User: The target is a sulfurtransferase from Geomonas: MEPKELLERMKRNKGPVIVDVRTGLEFRRGHICGAHHAPTWKIFLGLAKLPADRGTELVVTCEHGPRAQITQKILHSRGYHNVTLLSGHMAGWRRSGMPVVK

The starting antibody Fv, with heavy (HC) and light (LC) chains each numbered sequentially: VH: EVQLVESGGGLVKPGGSLKLSCAASGFTFSKSAMSWVRQSPEKRLEWVATIIQAIGEIYYPDSVKGRFTISRDNAKNTLYLQMSSLRSDDTAIYYCTRIKRGAPGADYWGQGTILTVSS VL: DIVVTQSPKFMSTSAGDRVSITCKARQDIDDELNWYQQKPGQSPKLLIYRASNRHTGVPDRFTGSGSGTDFTLTISSVQSEDVADYFCQQVLDIETTFGAGTKLELK

Here is the predicted structure of the unmutated complex.
């Protein structure tokens, strides 16, 4: 999903659940408004608090891509079949001048 | 029965190096997240390294970053901690711990191995 | 990075007494707090995970409570085998931290 599309959908209250899989430190330094913090290590260990409805539309982001790609595979294996990645992740989000909150 | 047995502790001079081992049995080692936790002579517990190899993640606190390296050998069911540039405040009991999927925290601890860093 | 502060540092009590140990986090950690028991000469053992869940084999007299920043471990009737050091641990972040510990002794 492209950052511009994500931002526009969020403004219309039609946005997916945004899953930020970065560390707690990275997340607290700045994240997408309304993003759900669920680090990859918690998702892998079954410790993350994810939507109970496995059909929920999820957009997964990390800093550069690799953690999000691994997370997508994990979530798919657990029945979350509506999972896409944020193109360019948080590095791309910031390069595009998109807004962040703390 | 889950068992974690640490070894390799000893007396080392400041600036020295030492490698700790942890032999694991009774569980699927290759799929487990593993950590090292140390306990100072004052009984303070400090986390020092975590490896979650299945997702390519390794973490250290700033106190040991750049000096300690956690690694694992899945064929030998062994966890390692390579320590270098040792200082007197690294003196501690070093515990090998397991972080089980679905149960947060260290659900199994070894007996510990003692590192003393002294002139 | 996330500091947890444990109190009291020492507790001397009688068998059968009810005791409570507190752990305060500097920031909201939801329910992401564990408790450990370390008996003399032994490694730490997990007692409570996620604030209030007893680990397998932990007696019912051990109860964890709290959320956010304030957490309590309660022993409803102290037994002689409960003489130990007790530690809290925040697990909100992978960079986990421990409280300084509470030493429980019997008179």
């Amino acid at each position: 999903m492209e950052p511009k599309e994500l931002l526009e959908r969020m403004k219309r209250n039609k946005g997916p659940v945004i899953v930020d899989v970065r560390t707690g430190l990275e997340f607290r330094r700045g994240h997408i408004c309304g993003a759900h913090h669920a680090p990859t290590w918690k998702i892998f260990l079954g410790l993350a608090k994810l939507p109970a409805d496995r059909g929920t539309e999820l957009v997964v982001t990390c800093e550069h891509g690799p953690r999000a790609q691994i997370t997508q595979k994990i979530l798919h294996s657990r029945g979350y079949h509506n999972v896409t990645l944020l193109s360019g992740h948080m590095a791309g989000w910031r390069r595009s001048g998109m807004p962040v909150v703390k | 029965e889950v068992q974690l047995v640490e070894s390799g502790g000893g007396l080392v001079k400041p600036g020295g190096s030492l490698k700790l081992s942890c032999a694991a049995s009774g569980f699927t080692f290759s799929k487990s997240a593993m950590s090292w936790v140390r306990q100072s002579p004052e009984k303070r517990l400090e986390w020092v390294a975590t490896i979650i190899q299945a997702i390519g993640e390794i973490y250290y606190p700033d106190s040991v970053k750049g000096r300690f390296t956690i690694s694992r050998d899945n064929a030998k069911n062994t966890l390692y901690l390579q320590m270098s540039s040792l200082r007197s405040d690294d003196t501690a009991i070093y515990y090998c711990t397991r972080i089980k999927r679905g149960a947060p925290g260290a659900d199994y601890w070894g007996q510990g191995t003692i590192l003393t860093v002294s002139s | 990075d996330i500091v947890v502060t444990q109190s009291p540092k020492f507790m001397s009590t009688s068998a059968g007494d009810r005791v409570s140990i507190t752990c305060k986090a500097r920031q909201d950690i939801d329910d992401e707090l564990n408790w450990y028991q370390q008996k003399p000469g032994q490694s730490p053992k997990l007692l409570i995970y996620r604030a209030s869940n007893r680990h397998t084999g932990v007696p019912d007299r051990f109860t964890g409570s709290g959320s956010g920043t304030d957490f309590t471990l309660t022993i409803s009737s102290v037994q002689s085998e409960d003489v130990a050091d007790y530690f809290c641990q925040q697990v909100l972040d992978i960079e986990t931290t421990f409280g300084a510990g509470t030493k429980l002794e019997l008179k």

Expert: All structures and binding outcomes here are computed predictions, with no experiment behind them.

User: What is your verdict on HC R101I/P104G: a predicted help, a hindrance, or neither?

Expert: A big help, and this mutant becomes the best design so far. In CDR-H3, R101 only grazes target F44 and L45, whereas I101 packs against both. HC I52 and I99 also settle onto L45. G104 gives up the proline's packing on target L47, and LC D93 loses its salt bridge to target R28. Covering a hydrophobic patch with a nonpolar side chain probably pays, though glycine's flexibility could contribute too.

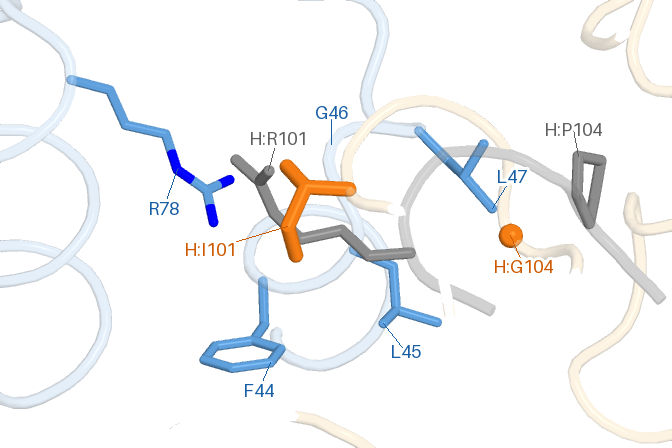
HC R101I/P104G beside target F44, L45, G46, L47 and R78, with old side chains gray, new ones orange and target residues blue. Here and below, any dashes link polar atoms that lie close in one sampled model; only those that persist from model to model count as bonds in the text.

User: Say we add HC A33F with LC R50D. Predicted gain, loss, or no real change?

Expert: A large loss, so both are dropped. HC A33 sits at the edge of target F44 and L45, while LC R50 rests on target L47, near the like charge of K49. The mutant has no reliable docking arrangement. Phenylalanine may be too bulky here, but either substitution could be responsible.

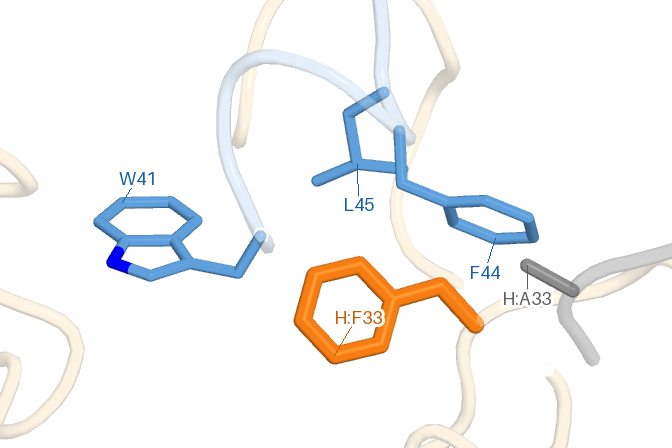
HC A33F with target W41, F44 and L45.

User: Is HC A103L with LC I94Y predicted to strengthen or weaken binding?

Expert: To weaken it sharply, and neither is kept. HC A103 brushes target L45 and L47, and LC I94 packs against target W41. With both enlarged, the complex cannot be modelled with confidence. Crowding is plausible, but there are no dependable contacts to show where.

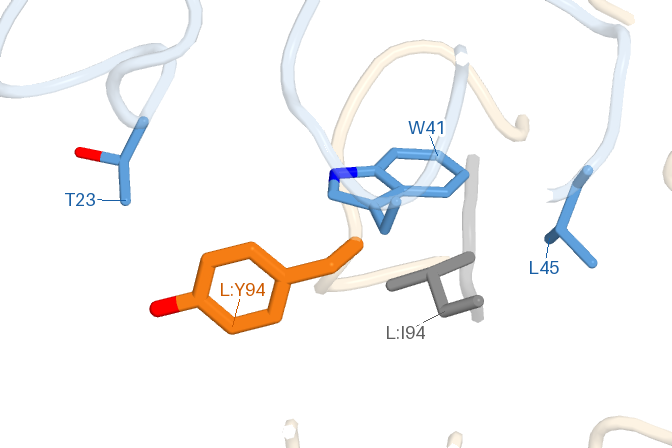
LC I94Y with target T23, W41 and L45.

User: What verdict would you give HC G104I?

Expert: Very unfavourable; predicted binding falls steeply, so glycine stays. G104 makes only glancing contact with target L45 and L47, and the isoleucine mutant gives no trustworthy placement. A branched side chain may not fit, or may restrict the shape CDR-H3 can adopt.

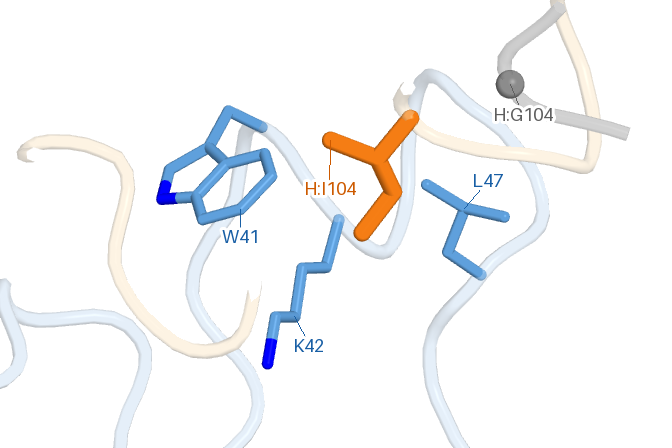
HC G104I with target W41, K42 and L47.

User: Would HC A54V help, hinder, or neither?

Expert: Neither, by prediction, so it is not adopted. Alanine and valine at this CDR-H2 position both lie against target F44. A hydrogen bond appears between HC E57 and target T40, but neither that nor the extra bulk brings an evident benefit.

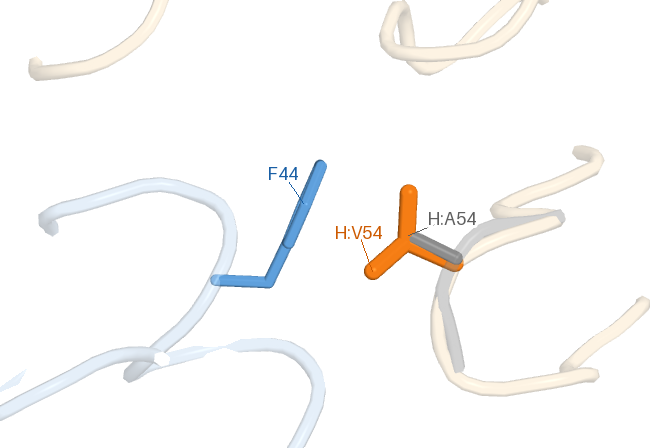
HC A54V with target F44.

User: Say we engineer in HC A54Q with LC L92E. Gain, loss, or no real change?

Expert: A predicted gain, making this the best design so far. HC Q54 packs on target F44, as alanine does. In CDR-L3, E92 keeps the leucine's backbone hydrogen bond to target K42 and adds a salt bridge with that lysine. The charge pairing is the likelier cause, although the two substitutions are not separated.

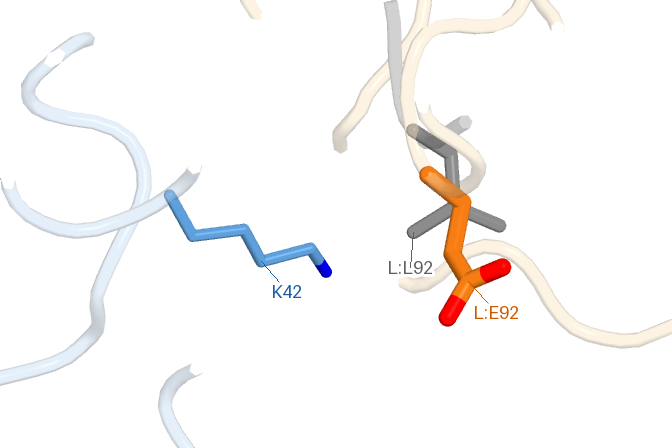
LC L92E with target K42.

User: Is LC E32L predicted to strengthen or weaken binding?

Expert: To strengthen it, so it joins the best design so far. This CDR-L1 position trades salt bridges with target K42 and K49 for packing against L47. Nearby, LC D31 loses its bridge to K49, while LC D30 gains packing there. LC R50 leaves L47 and no longer sits near K49's positive charge. With LC E92 already pairing with K42, covering a hydrophobic side chain seems worth more than another acid.

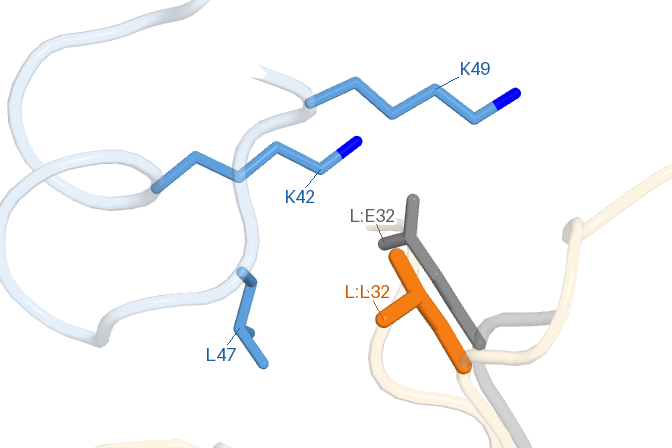
LC E32L with target K42, L47 and K49.

User: What verdict would you give HC Y59L with LC R50F?

Expert: Unfavourable; predicted binding goes down, and both are discarded. HC Y59 skims target W41, whereas L59 has no lasting contact. In CDR-L2, F50 packs on target L47 but cannot supply the arginine's hydrogen bond to the backbone of target G46. Losing that bond may be the cost, though the HC substitution could share the blame.

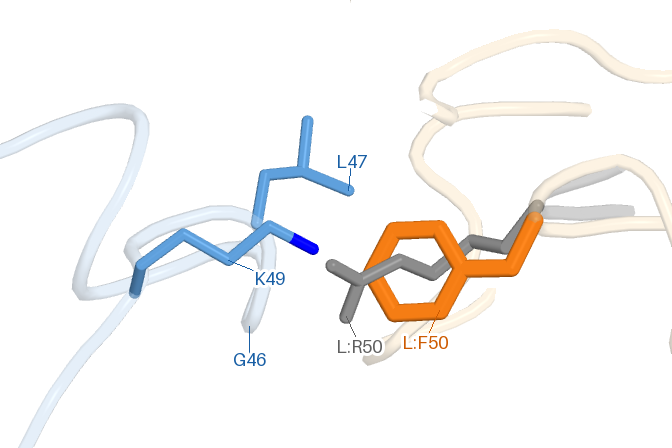
LC R50F with target G46, L47 and K49.

User: And HC K100L with LC V91M: a help, a hindrance, or neither?

Expert: Neither, really, in the predictions, so the design stays as it is. HC position 100 hardly reaches target L45 as either lysine or leucine. LC M91 packs on target L47, as valine does, and LC R50 regains contact with L47. The longer methionine seems only to repeat a job valine already does.

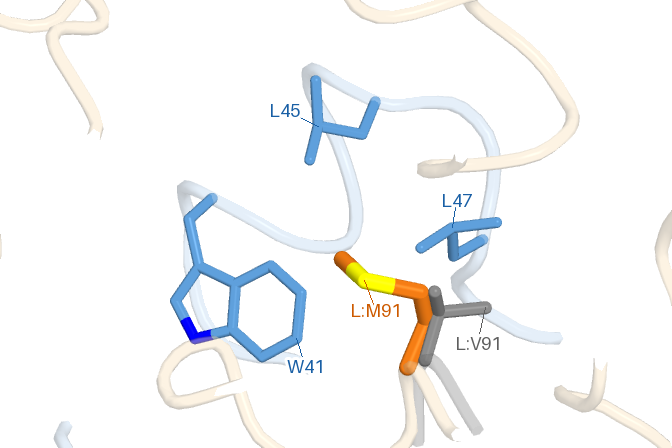
LC V91M with target W41, L45 and L47.

User: Say we introduce HC A33W alone. Gain, loss, or no real change?

Expert: A large predicted loss, so alanine remains. The tryptophan does reach target W41, F44 and L45, but HC I52 loses its packing on F44 and L45, and HC I55 comes away from target T40. The big ring apparently displaces well-placed neighbours. That also fits the poor result of the mutant containing HC A33F.

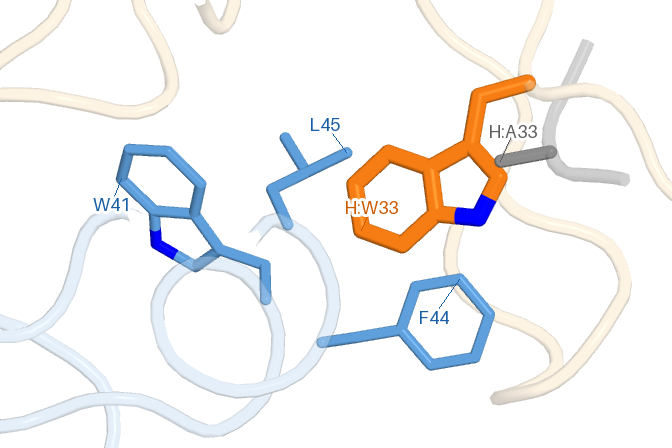
HC A33W with target W41, F44 and L45.

User: Is HC E57T with LC E92R predicted to strengthen or weaken binding?

Expert: To weaken it, and neither is carried forward. LC R92 retains the backbone hydrogen bond to target K42 but loses the salt bridge, putting a positive residue by a lysine. HC T57 gives up the glutamate's faint contact with target W41, and HC I55 slips off target I70. The charge reversal is the natural suspect and agrees with the gain accompanying LC L92E, though neither mutant isolates it.

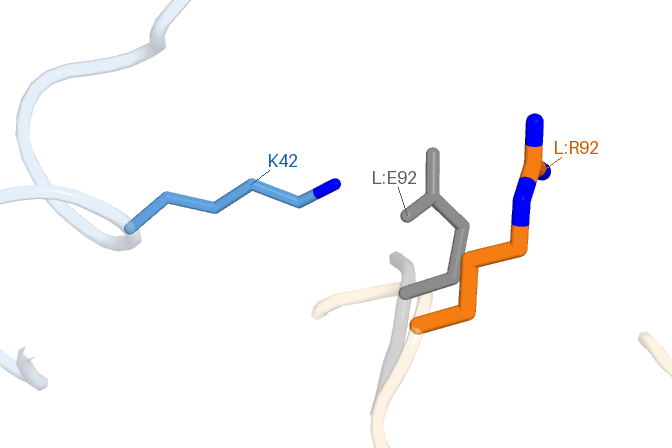
LC E92R with target K42.

User: What verdict would you give HC I101F?

Expert: Neutral; predicted binding is flat, so isoleucine stays. The phenylalanine keeps target L45 and reaches G46 and R78, but leaves F44. Packing also lapses between HC I52 and L45, LC V91 and target L47, and LC D30 and target K49. The new contacts appear to offset the lost ones.

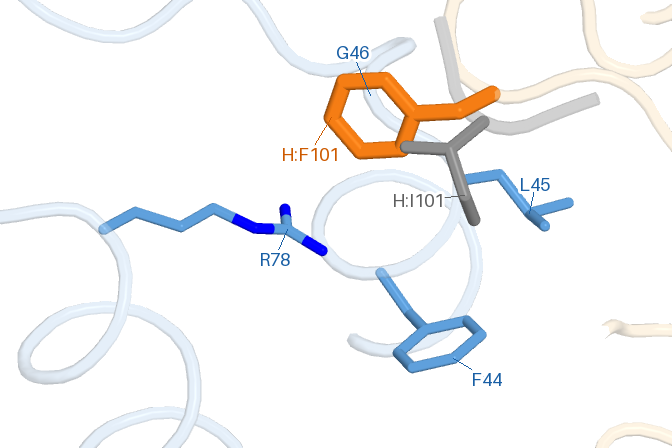
HC I101F with target F44, L45, G46 and R78.

User: Would HC Y59N/G102E be a help, a hindrance, or neither?

Expert: Neither, as modelled, and the pair is not kept. N59 loses the tyrosine's light touch on target W41. E102 preserves glycine's backbone-to-backbone hydrogen bond with target L45 and adds packing on G46. LC R50 picks up target L47, while LC D30 stops packing on K49. Because the bond at 102 uses the main chain, it can plausibly survive a change of side chain.

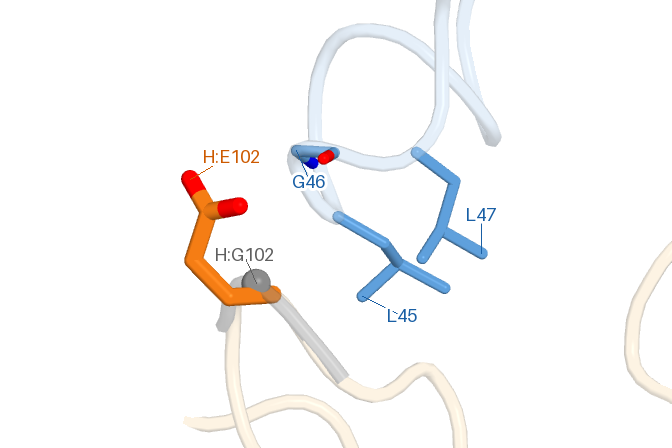
HC G102E with target L45, G46 and L47.

User: Say we put in HC I52H/Y59Q. Gain, loss, or no real change?

Expert: A large predicted loss, so both are rejected. I52 packs against target F44 and L45, but the more polar histidine holds only L45. Q59 loses the marginal contact with target W41. Since the Y59N mutant loses that contact without evident harm, position 52 is the likelier source of the drop.

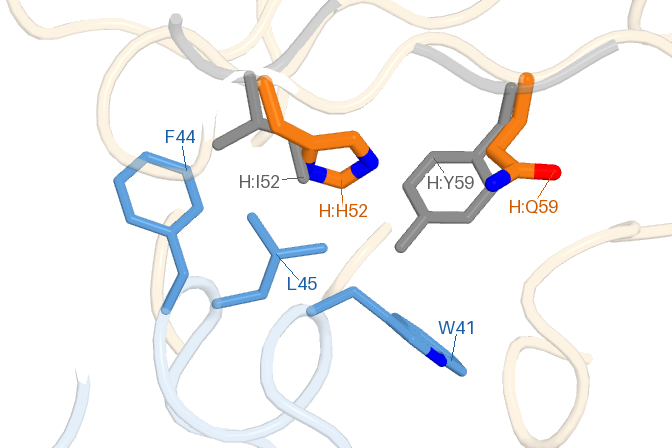
HC I52H/Y59Q with target W41, F44 and L45.

User: Is LC D30G predicted to strengthen or weaken binding?

Expert: Neither; predicted binding stays about the same, and aspartate is retained. D30 packs against target K49 and forms a salt bridge with it, while glycine makes no persistent contact. The bridge evidently adds little, perhaps because water competes well for these charges.

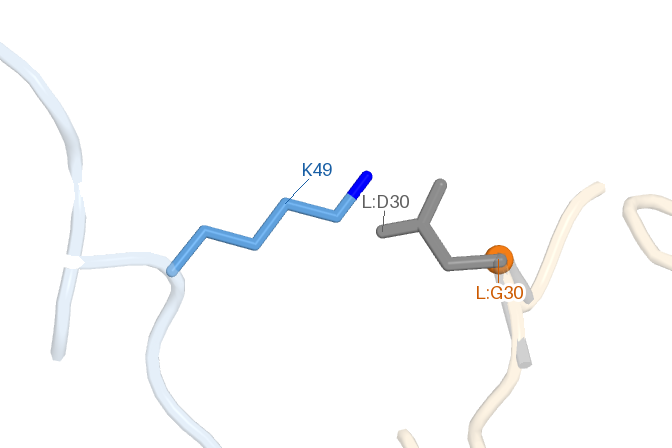
LC D30G with target K49.

User: What verdict would you give LC D30A/D93S?

Expert: Neutral; predicted binding holds level, so the design is unchanged. A30 also loses the packing and salt bridge with target K49, and position 93 only grazes target W41 as either aspartate or serine. Neither acid appears essential.

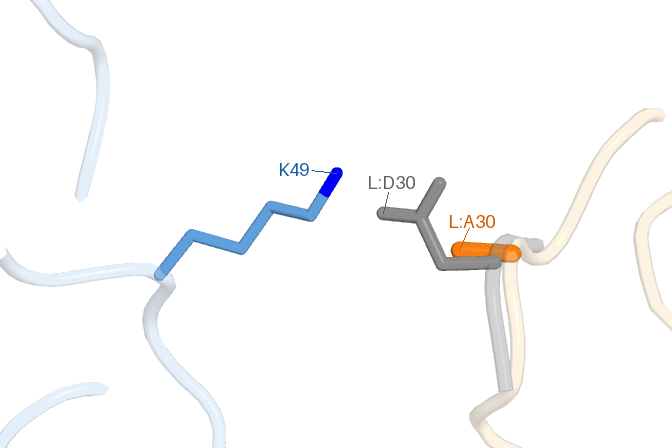
LC D30A with target K49.

User: Which design comes out best overall?

Expert: The one carrying HC A54Q/R101I/P104G and LC E32L/L92E. It has a confidently modelled interface and is predicted to bind far better than the start.

Its sequence is: VH: EVQLVESGGGLVKPGGSLKLSCAASGFTFSKSAMSWVRQSPEKRLEWVATIIQQIGEIYYPDSVKGRFTISRDNAKNTLYLQMSSLRSDDTAIYYCTRIKIGAGGADYWGQGTILTVSS VL: DIVVTQSPKFMSTSAGDRVSITCKARQDIDDLLNWYQQKPGQSPKLLIYRASNRHTGVPDRFTGSGSGTDFTLTISSVQSEDVADYFCQQVEDIETTFGAGTKLELK

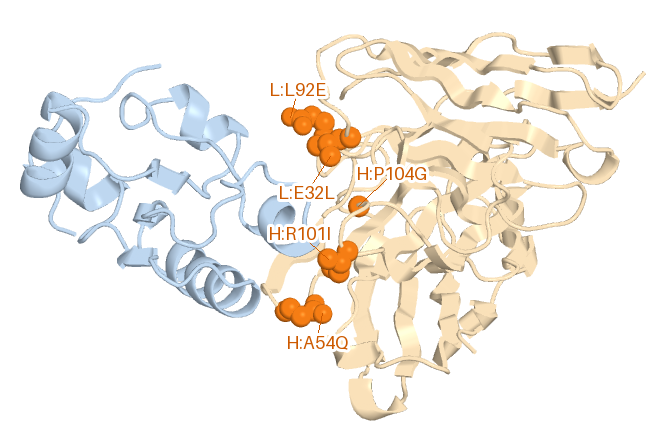
The whole final complex, with the target pale blue, the binder pale orange and side chains that differ from the start as orange spheres.

User: What does this target want from a binder?

Expert: The predictions favor well-fitted nonpolar side chains over target W41, F44, L45 and L47. HC I52, I55, I99 and I101 cover the patch around F44 and L45, with HC Q54 also against F44. LC I94 meets W41, and LC L32 and V91 meet L47. Aliphatic residues suit these surfaces, while phenylalanine at HC 101 offers no advantage.

Among the polar contacts, they favor an acid at LC 92 facing target K42. The best design also keeps hydrogen bonds from LC R50 to the target G46 backbone and from the HC 102 backbone to L45. Pairing LC D30 with target K49 looks optional.

They argue against a large aromatic at HC 33 and isoleucine at HC 104, where alanine and glycine serve well. Less certainly, because these come from paired substitutions, they disfavor histidine at HC 52, a positive charge at LC 92, replacing LC R50, and enlarging HC 103 and LC 94 together. Added bulk is a poor trade when it dislodges neighbours that already fit.